# Nanobody mutations at the surface of a PAS domain protein

The binder, a nanobody, covered a largely helical patch bordered by loops on a PAS domain-containing protein from Methanosarcinaceae. Nothing was measured in the lab: the structures and the effects of all mutations were computed.

Target sequence: MDEKLRNSETHTIENKQAEENSTDVEYRRNLQTDSVDFMSPVIEKIAGYSAREMIEMGSISKSSDLIHPDDLSLVTTGFAHAIDIGFGTLEYRFKHKDGKYRCFADHFTIIKDQDGKPLFSEGIMRDITGIKKEE

Starting nanobody: QWQLVESGGGLVQAGGSLRLSCTASGFTSSDYIMGWYRQTAGNEREWVAFIYPNGRTTYADSVKGRFTISRDNAKNTVYLQMNSLKPEDTAVYYCAANSFYGRDGIHWGQGTPVTVSS

Backbone model:
Amino acid sequence: MDEKLRNSETHTIENKQAEENSTDVEYRRNLQTDSVDFMSPVIEKIAGYSAREMIEMGSISKSSDLIHPDDLSLVTTGFAHAIDIGFGTLEYRFKHKDGKYRCFADHFTIIKDQDGKPLFSEGIMRDITGIKKEE
Amino acid sequence: QWQLVESGGGLVQAGGSLRLSCTASGFTSSDYIMGWYRQTAGNEREWVAFIYPNGRTTYADSVKGRFTISRDNAKNTVYLQMNSLKPEDTAVYYCAANSFYGRDGIHWGQGTPVTVSS
């Protein structure tokens, strides 16, 4: 409850979740341990991997195997910039468990301690492959 | 405890080559995205090349075909081989680890200056 009340300052994320939550994957990454704390079970519908499988694979550095090679530098530099400014919005191709790429939109915030040290990133991922094909 | 020490910078004529080295201590560099950035006066640091834990490499368009990033895991060291250098390659070159240990999600070395004379 307090987390959702706090999110009144992050109104844009909350509104997107309320409007589009049937395929939105909520997650938190622990930046201190380079691991995933939780991920919505909906991830299986869009990526083919269960939330447990994603958590077991989940190192930001090591997830590069699942990102399209041509998108790796954009994701790497975009995430580094997001650490600096406190939030990020990225689009990248993710390798579904079936071996085919899906295009994900990934919007997140960086949670830092009082000294500015990054602790978590929290956000949503959405499969936008269908939107990209129609355009 | 995490440290990155660069070496190999200096003055070189256009068309020449330099090899930069970055030795890591306090962590295993092969577990992280390692890379090189560069900075000219009055500008933000720009990425040059990355090497990923799985061995993939990526390059900025301005250096593609001229620069090669590589890694010697036994020495915990990352290299940047810079060939066919141009005056516009003049910058301070920084080794970087994308690890969230450092202030901006990147742990930086102190930098090594490279000057390419025309």

Residues were numbered sequentially along each chain, not by an antibody scheme. At the start, the binder's framework residue W47 and CDR2 residues F50 and Y52 lay along the target helix bearing L72, S73, T76 and T77. CDR3 reached target L31, I60, F79 and A80.

## 1. Y52F

Y52F, in CDR2, ranked worse than the starting design. The tyrosine had rested against target L72 and formed hydrogen bonds with the L72 backbone and with T76. Phenylalanine keeps the ring but lacks the hydroxyl, and the variant could not be placed reliably on the target, which suggested that those bonds helped anchor the binder.

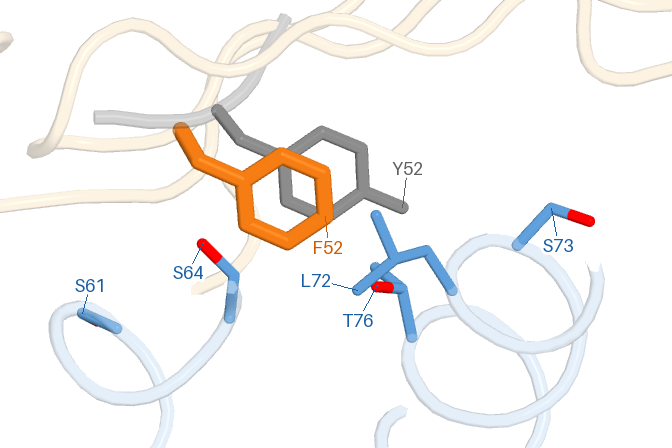
Y52F, with the old side chain in gray, the new one in orange, and target residues including L72 and T76 in blue. Each close-up shows one of several predicted models, with close polar atoms joined by dashes; a bond that most other predictions lack is treated as absent in the text.

## 2. N98F

The CDR3 mutation N98F was predicted to improve binding and was carried forward. Asparagine had only grazed target S61, T76 and A80, whereas phenylalanine packed against T76 and A80, whose methyl groups probably suited a nonpolar neighbor. Elsewhere, binder T58 gained contact with target L72, and binder R103 formed a hydrogen bond to the backbone of target D115.

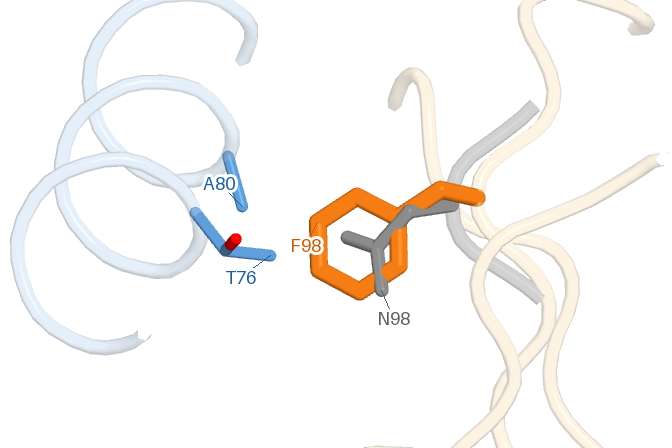
N98F beside target T76 and A80.

## 3. F50L/R103Y/D104E

With F50L/R103Y/D104E, the modelled interaction became far weaker than in the N98F design, and no dependable pose emerged. Binder F50 had covered target S73, T76 and T77, and R103 had bonded to the backbone of target D115. Binder D104 had sat near target D84, a pairing of like charges that glutamate would not relieve. The three effects could not be separated.

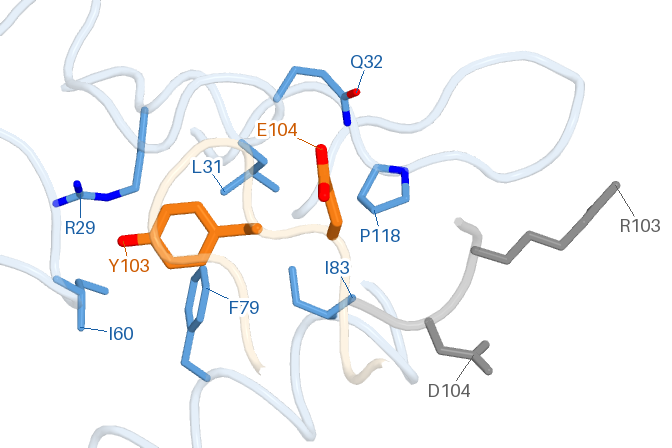
R103Y and D104E, overlaid on the earlier pose, with target residues including L31, F79, I83 and P118.

## 4. Y52I

Predicted affinity fell sharply with Y52I, and the binder's position became uncertain. Isoleucine is hydrophobic, but its branched side chain offers neither a flat ring to lay against target L72 nor a hydroxyl for the L72 backbone and T76. Both losses may have contributed.

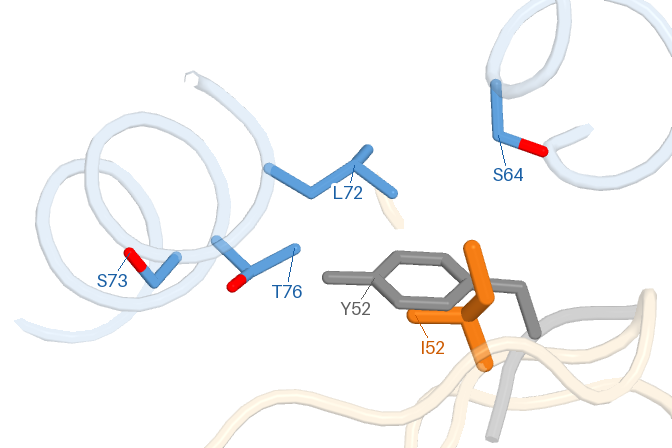
Y52I among target S64, L72, S73 and T76.

## 5. Y52T/R56Y/I106R

Y52T/R56Y/I106R ranked far worse than the best design so far and gave no trustworthy complex. Binder Y52 and R56 had both leaned on target L72, and I106 on target A80. Threonine retains a hydroxyl but was probably too short to reach the tyrosine's partners, while I106R put a charge at a nonpolar contact. Any of the three could have been responsible.

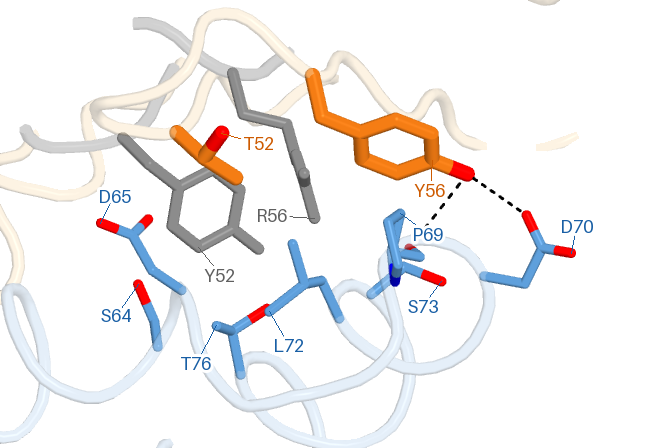
R56Y and Y52T near target D65, P69, L72 and T76.

## 6. Y52R/T58A/F98M

The predicted effect of Y52R/T58A/F98M was strongly negative. The mutations removed the tyrosine that bonded to target L72 and T76, shortened the threonine touching L72, and replaced the ring over T76 and A80 with a flexible chain. With no reliable pose and three simultaneous changes, the cause remained unassigned.

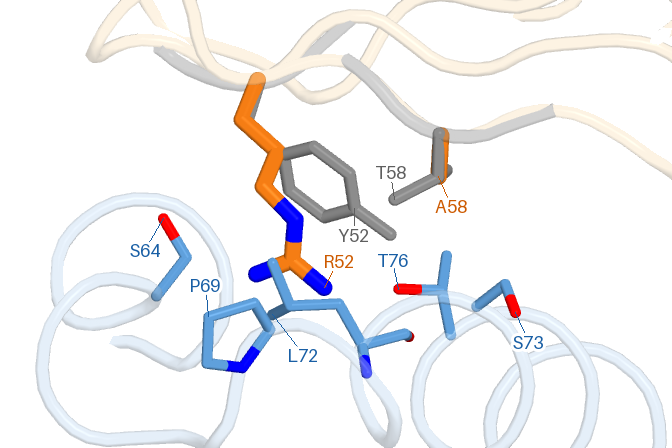
Y52R and T58A, superimposed on the earlier pose, near target P69, L72 and T76.

## 7. Y52H/F98M/F100H

Y52H/F98M/F100H was predicted to impair binding severely, and its contacts could not be established. Histidine can form hydrogen bonds but has less reach than tyrosine, so it may have failed to bridge target L72 and T76. The variant also gave up two CDR3 phenylalanines, F98 on target T76 and A80 and F100 on target F79.

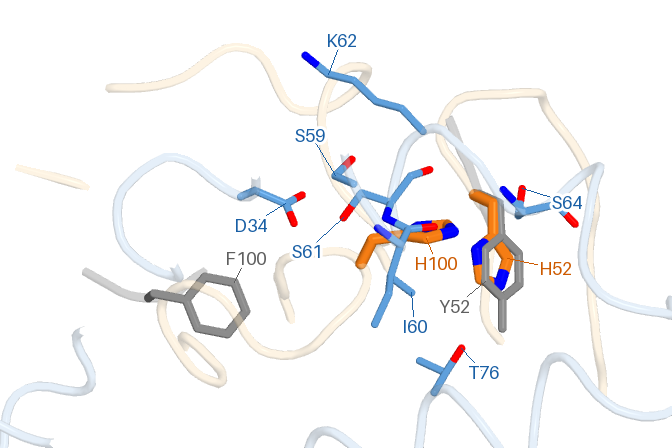
F100H and Y52H, placed on the earlier pose, with target D34, I60, S61, S64 and T76.

## 8. F98P/S99N/R103S

The CDR3 variant F98P/S99N/R103S ranked far better than the N98F design and became the best design so far. P98 kept the packing on target T76 but not A80. N99 only brushed target D34, and S103 traded the arginine's hydrogen bond for marginal contact with target D115, G116 and K117.

The main new contacts came from an unmutated residue. While binder F100 left target F79, binder Y101 settled against target I83 and P118 and made a backbone hydrogen bond with Q32. Proline restricts backbone motion, so a reshaped loop was a plausible explanation, although this variant isolated none of its mutations.

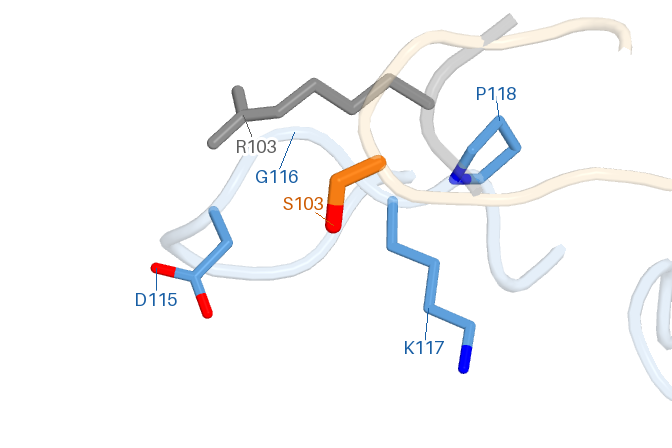
R103S beside target D115, G116, K117 and P118.

## 9. N99Y

Adding N99Y to this design weakened the modelled interaction. The asparagine had scarcely reached target D34, whereas the tyrosine packed against F79. However, binder Y101 shifted onto target D34 and lost its contacts with Q32, I83 and P118. The new ring appeared to gain its contact at the cost of a more favorable loop arrangement.

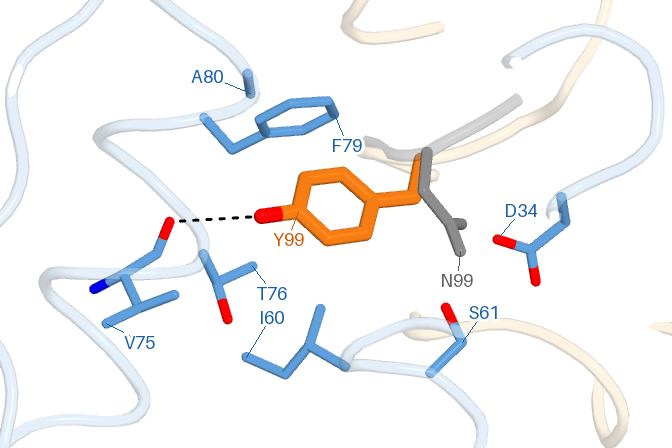
N99Y with target residues including D34, I60 and F79.

## 10. F50S

F50S, in CDR2, caused a large fall in predicted affinity and left the binder without a well-defined pose. The phenylalanine had spanned target S73, T76 and T77. Although polar, these residues also present carbon surfaces that a broad ring can cover, and serine was probably too small to do so.

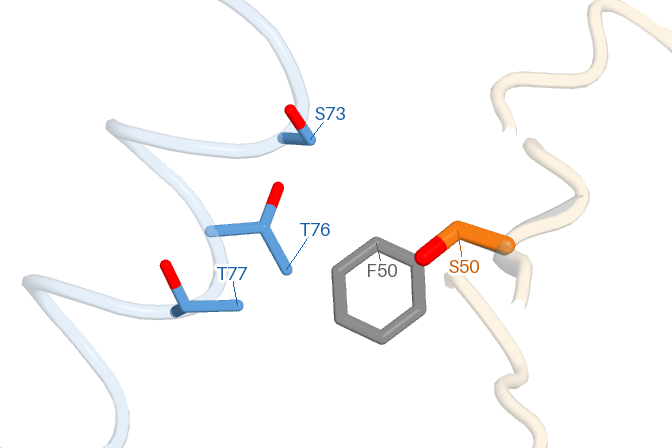
F50S, overlaid on the earlier pose, facing target S73, T76 and T77.

## 11. P53E

P53E left the ranking essentially unchanged and was not kept. This CDR2 proline had made only glancing contact with target S61, while glutamate both packed against it and formed a hydrogen bond. The cost of taking water away from a charged group may have offset the new bond.

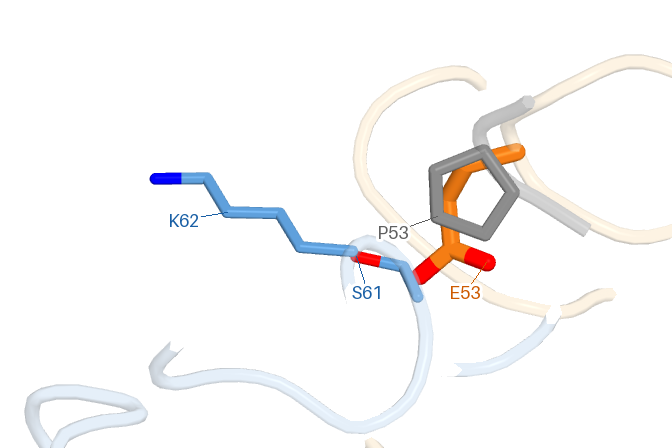
P53E next to target S61 and K62.

## 12. G105A

The predicted effect of G105A, in CDR3, was negative. Glycine had lightly touched target I83, and alanine packed against both A80 and I83. Binder I33 and F100 also gained contacts, with target S61 and L31 respectively. Yet binder Y101 lost its packing on target L31 and I83 and its bond with Q32, suggesting that one added methyl group was enough to disturb the loop.

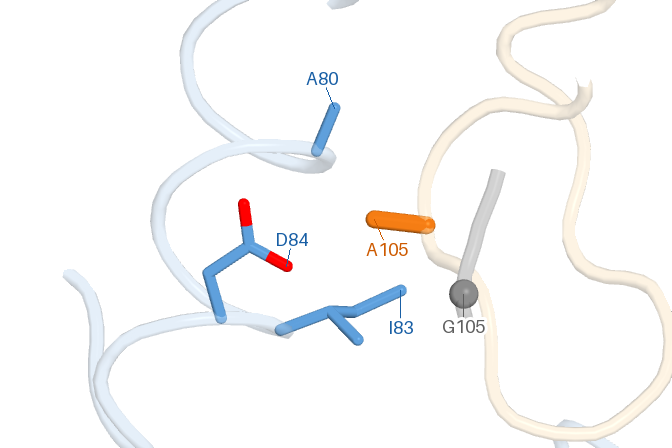
G105A near target A80, I83 and D84, with the old binder laid onto the new pose.

## 13. D31G/Y52F/G102E

D31G/Y52F/G102E ranked far worse than the best design so far, with no credible placement. Binder D31, in CDR1, had made no consistent target contact, and G102 had skimmed target K117 and P118. Binder Y52 had packed against target S64 and L72 while bonding to L72 and T76. Its lost hydroxyl was a likely contributor, given variant 1, though the other mutations may have added to the effect.

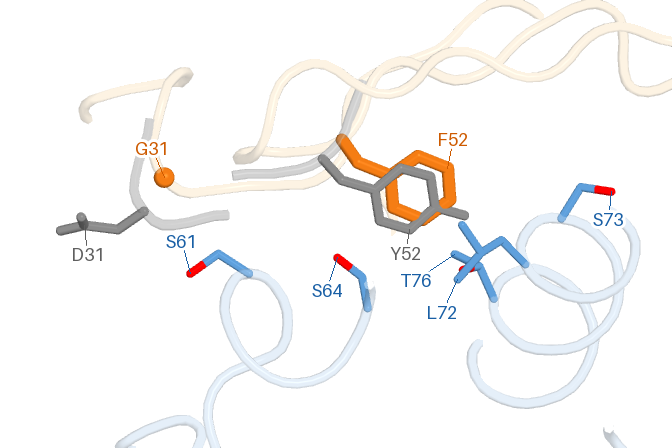
Y52F and D31G with target S61, S64, L72 and T76.

## 14. S103R

Restoring arginine through S103R had a neutral predicted effect, so serine stayed. Arginine packed against target D115, which serine had only grazed, and binder I33 gained contact with target S61. This tolerance suggested that the gain in variant 8 had come from F98P, S99N or both.

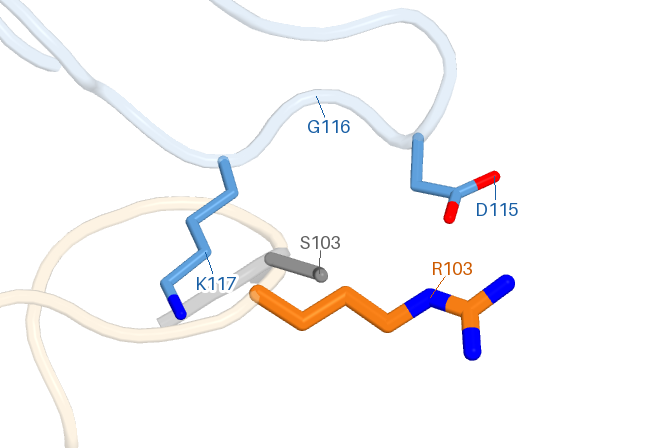
S103R alongside target D115, G116 and K117.

## 15. N54Y

The modelled interaction became much weaker with N54Y, and the pose was unresolved. This CDR2 asparagine had formed hydrogen bonds with target S64 and D65. A bulky tyrosine probably could not reproduce the geometry of the compact amide at that polar site.

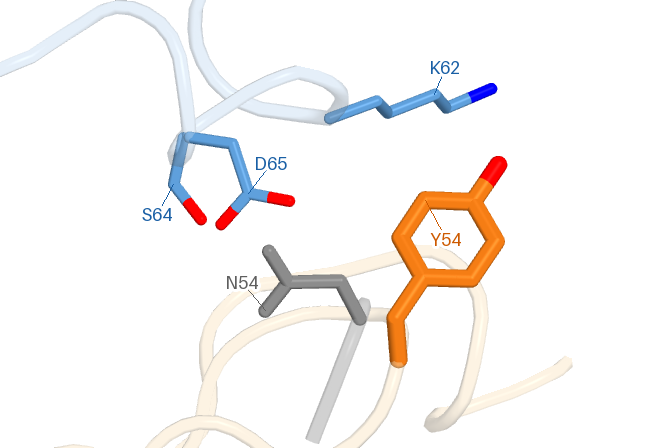
N54Y, superimposed on the earlier pose, near target K62, S64 and D65.

## The best design and what the target favored

Variant 8 was the best overall, differing from the start by N98P/S99N/R103S. It ranked far better than the starting nanobody, and its interface was predicted with confidence.

Final nanobody: QWQLVESGGGLVQAGGSLRLSCTASGFTSSDYIMGWYRQTAGNEREWVAFIYPNGRTTYADSVKGRFTISRDNAKNTVYLQMNSLKPEDTAVYYCAAPNFYGSDGIHWGQGTPVTVSS

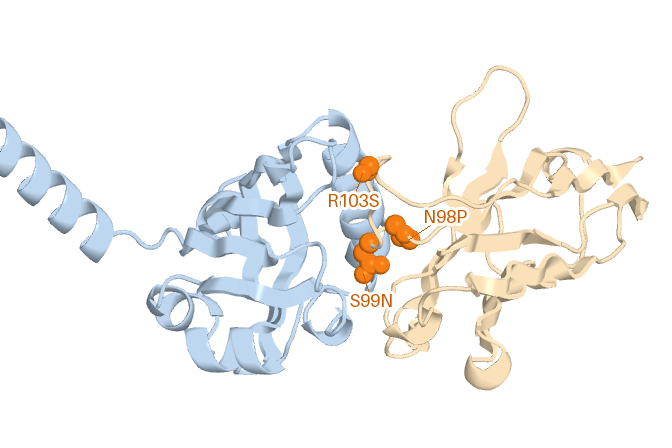
The final complex, with the target in pale blue, the binder in pale orange, and side chains that differ from the start as orange spheres.

The predictions favored an intact CDR2 core: a broad ring at binder position 50 over target S73, T76 and T77, a tyrosine at 52 bonding to the L72 backbone and T76, and a compact hydrogen-bonding residue at 54 facing S64 and D65. Binder I33, W47, T58 and I106 supplied surrounding packing, and R56 formed a salt bridge with target D65, though none of these was tested alone.

In CDR3, the predictions favored proline at 98 together with asparagine at 99, and glycine at 105, in a loop that presented Y101 to target L31, Q32, I83 and P118. Binder positions 53 and 103 accepted the single substitutions tried, without benefit. The changes to avoid were removing the Y52 hydroxyl, shrinking F50, enlarging N54, and adding bulk at 99 or 105 that gained local contacts while displacing Y101.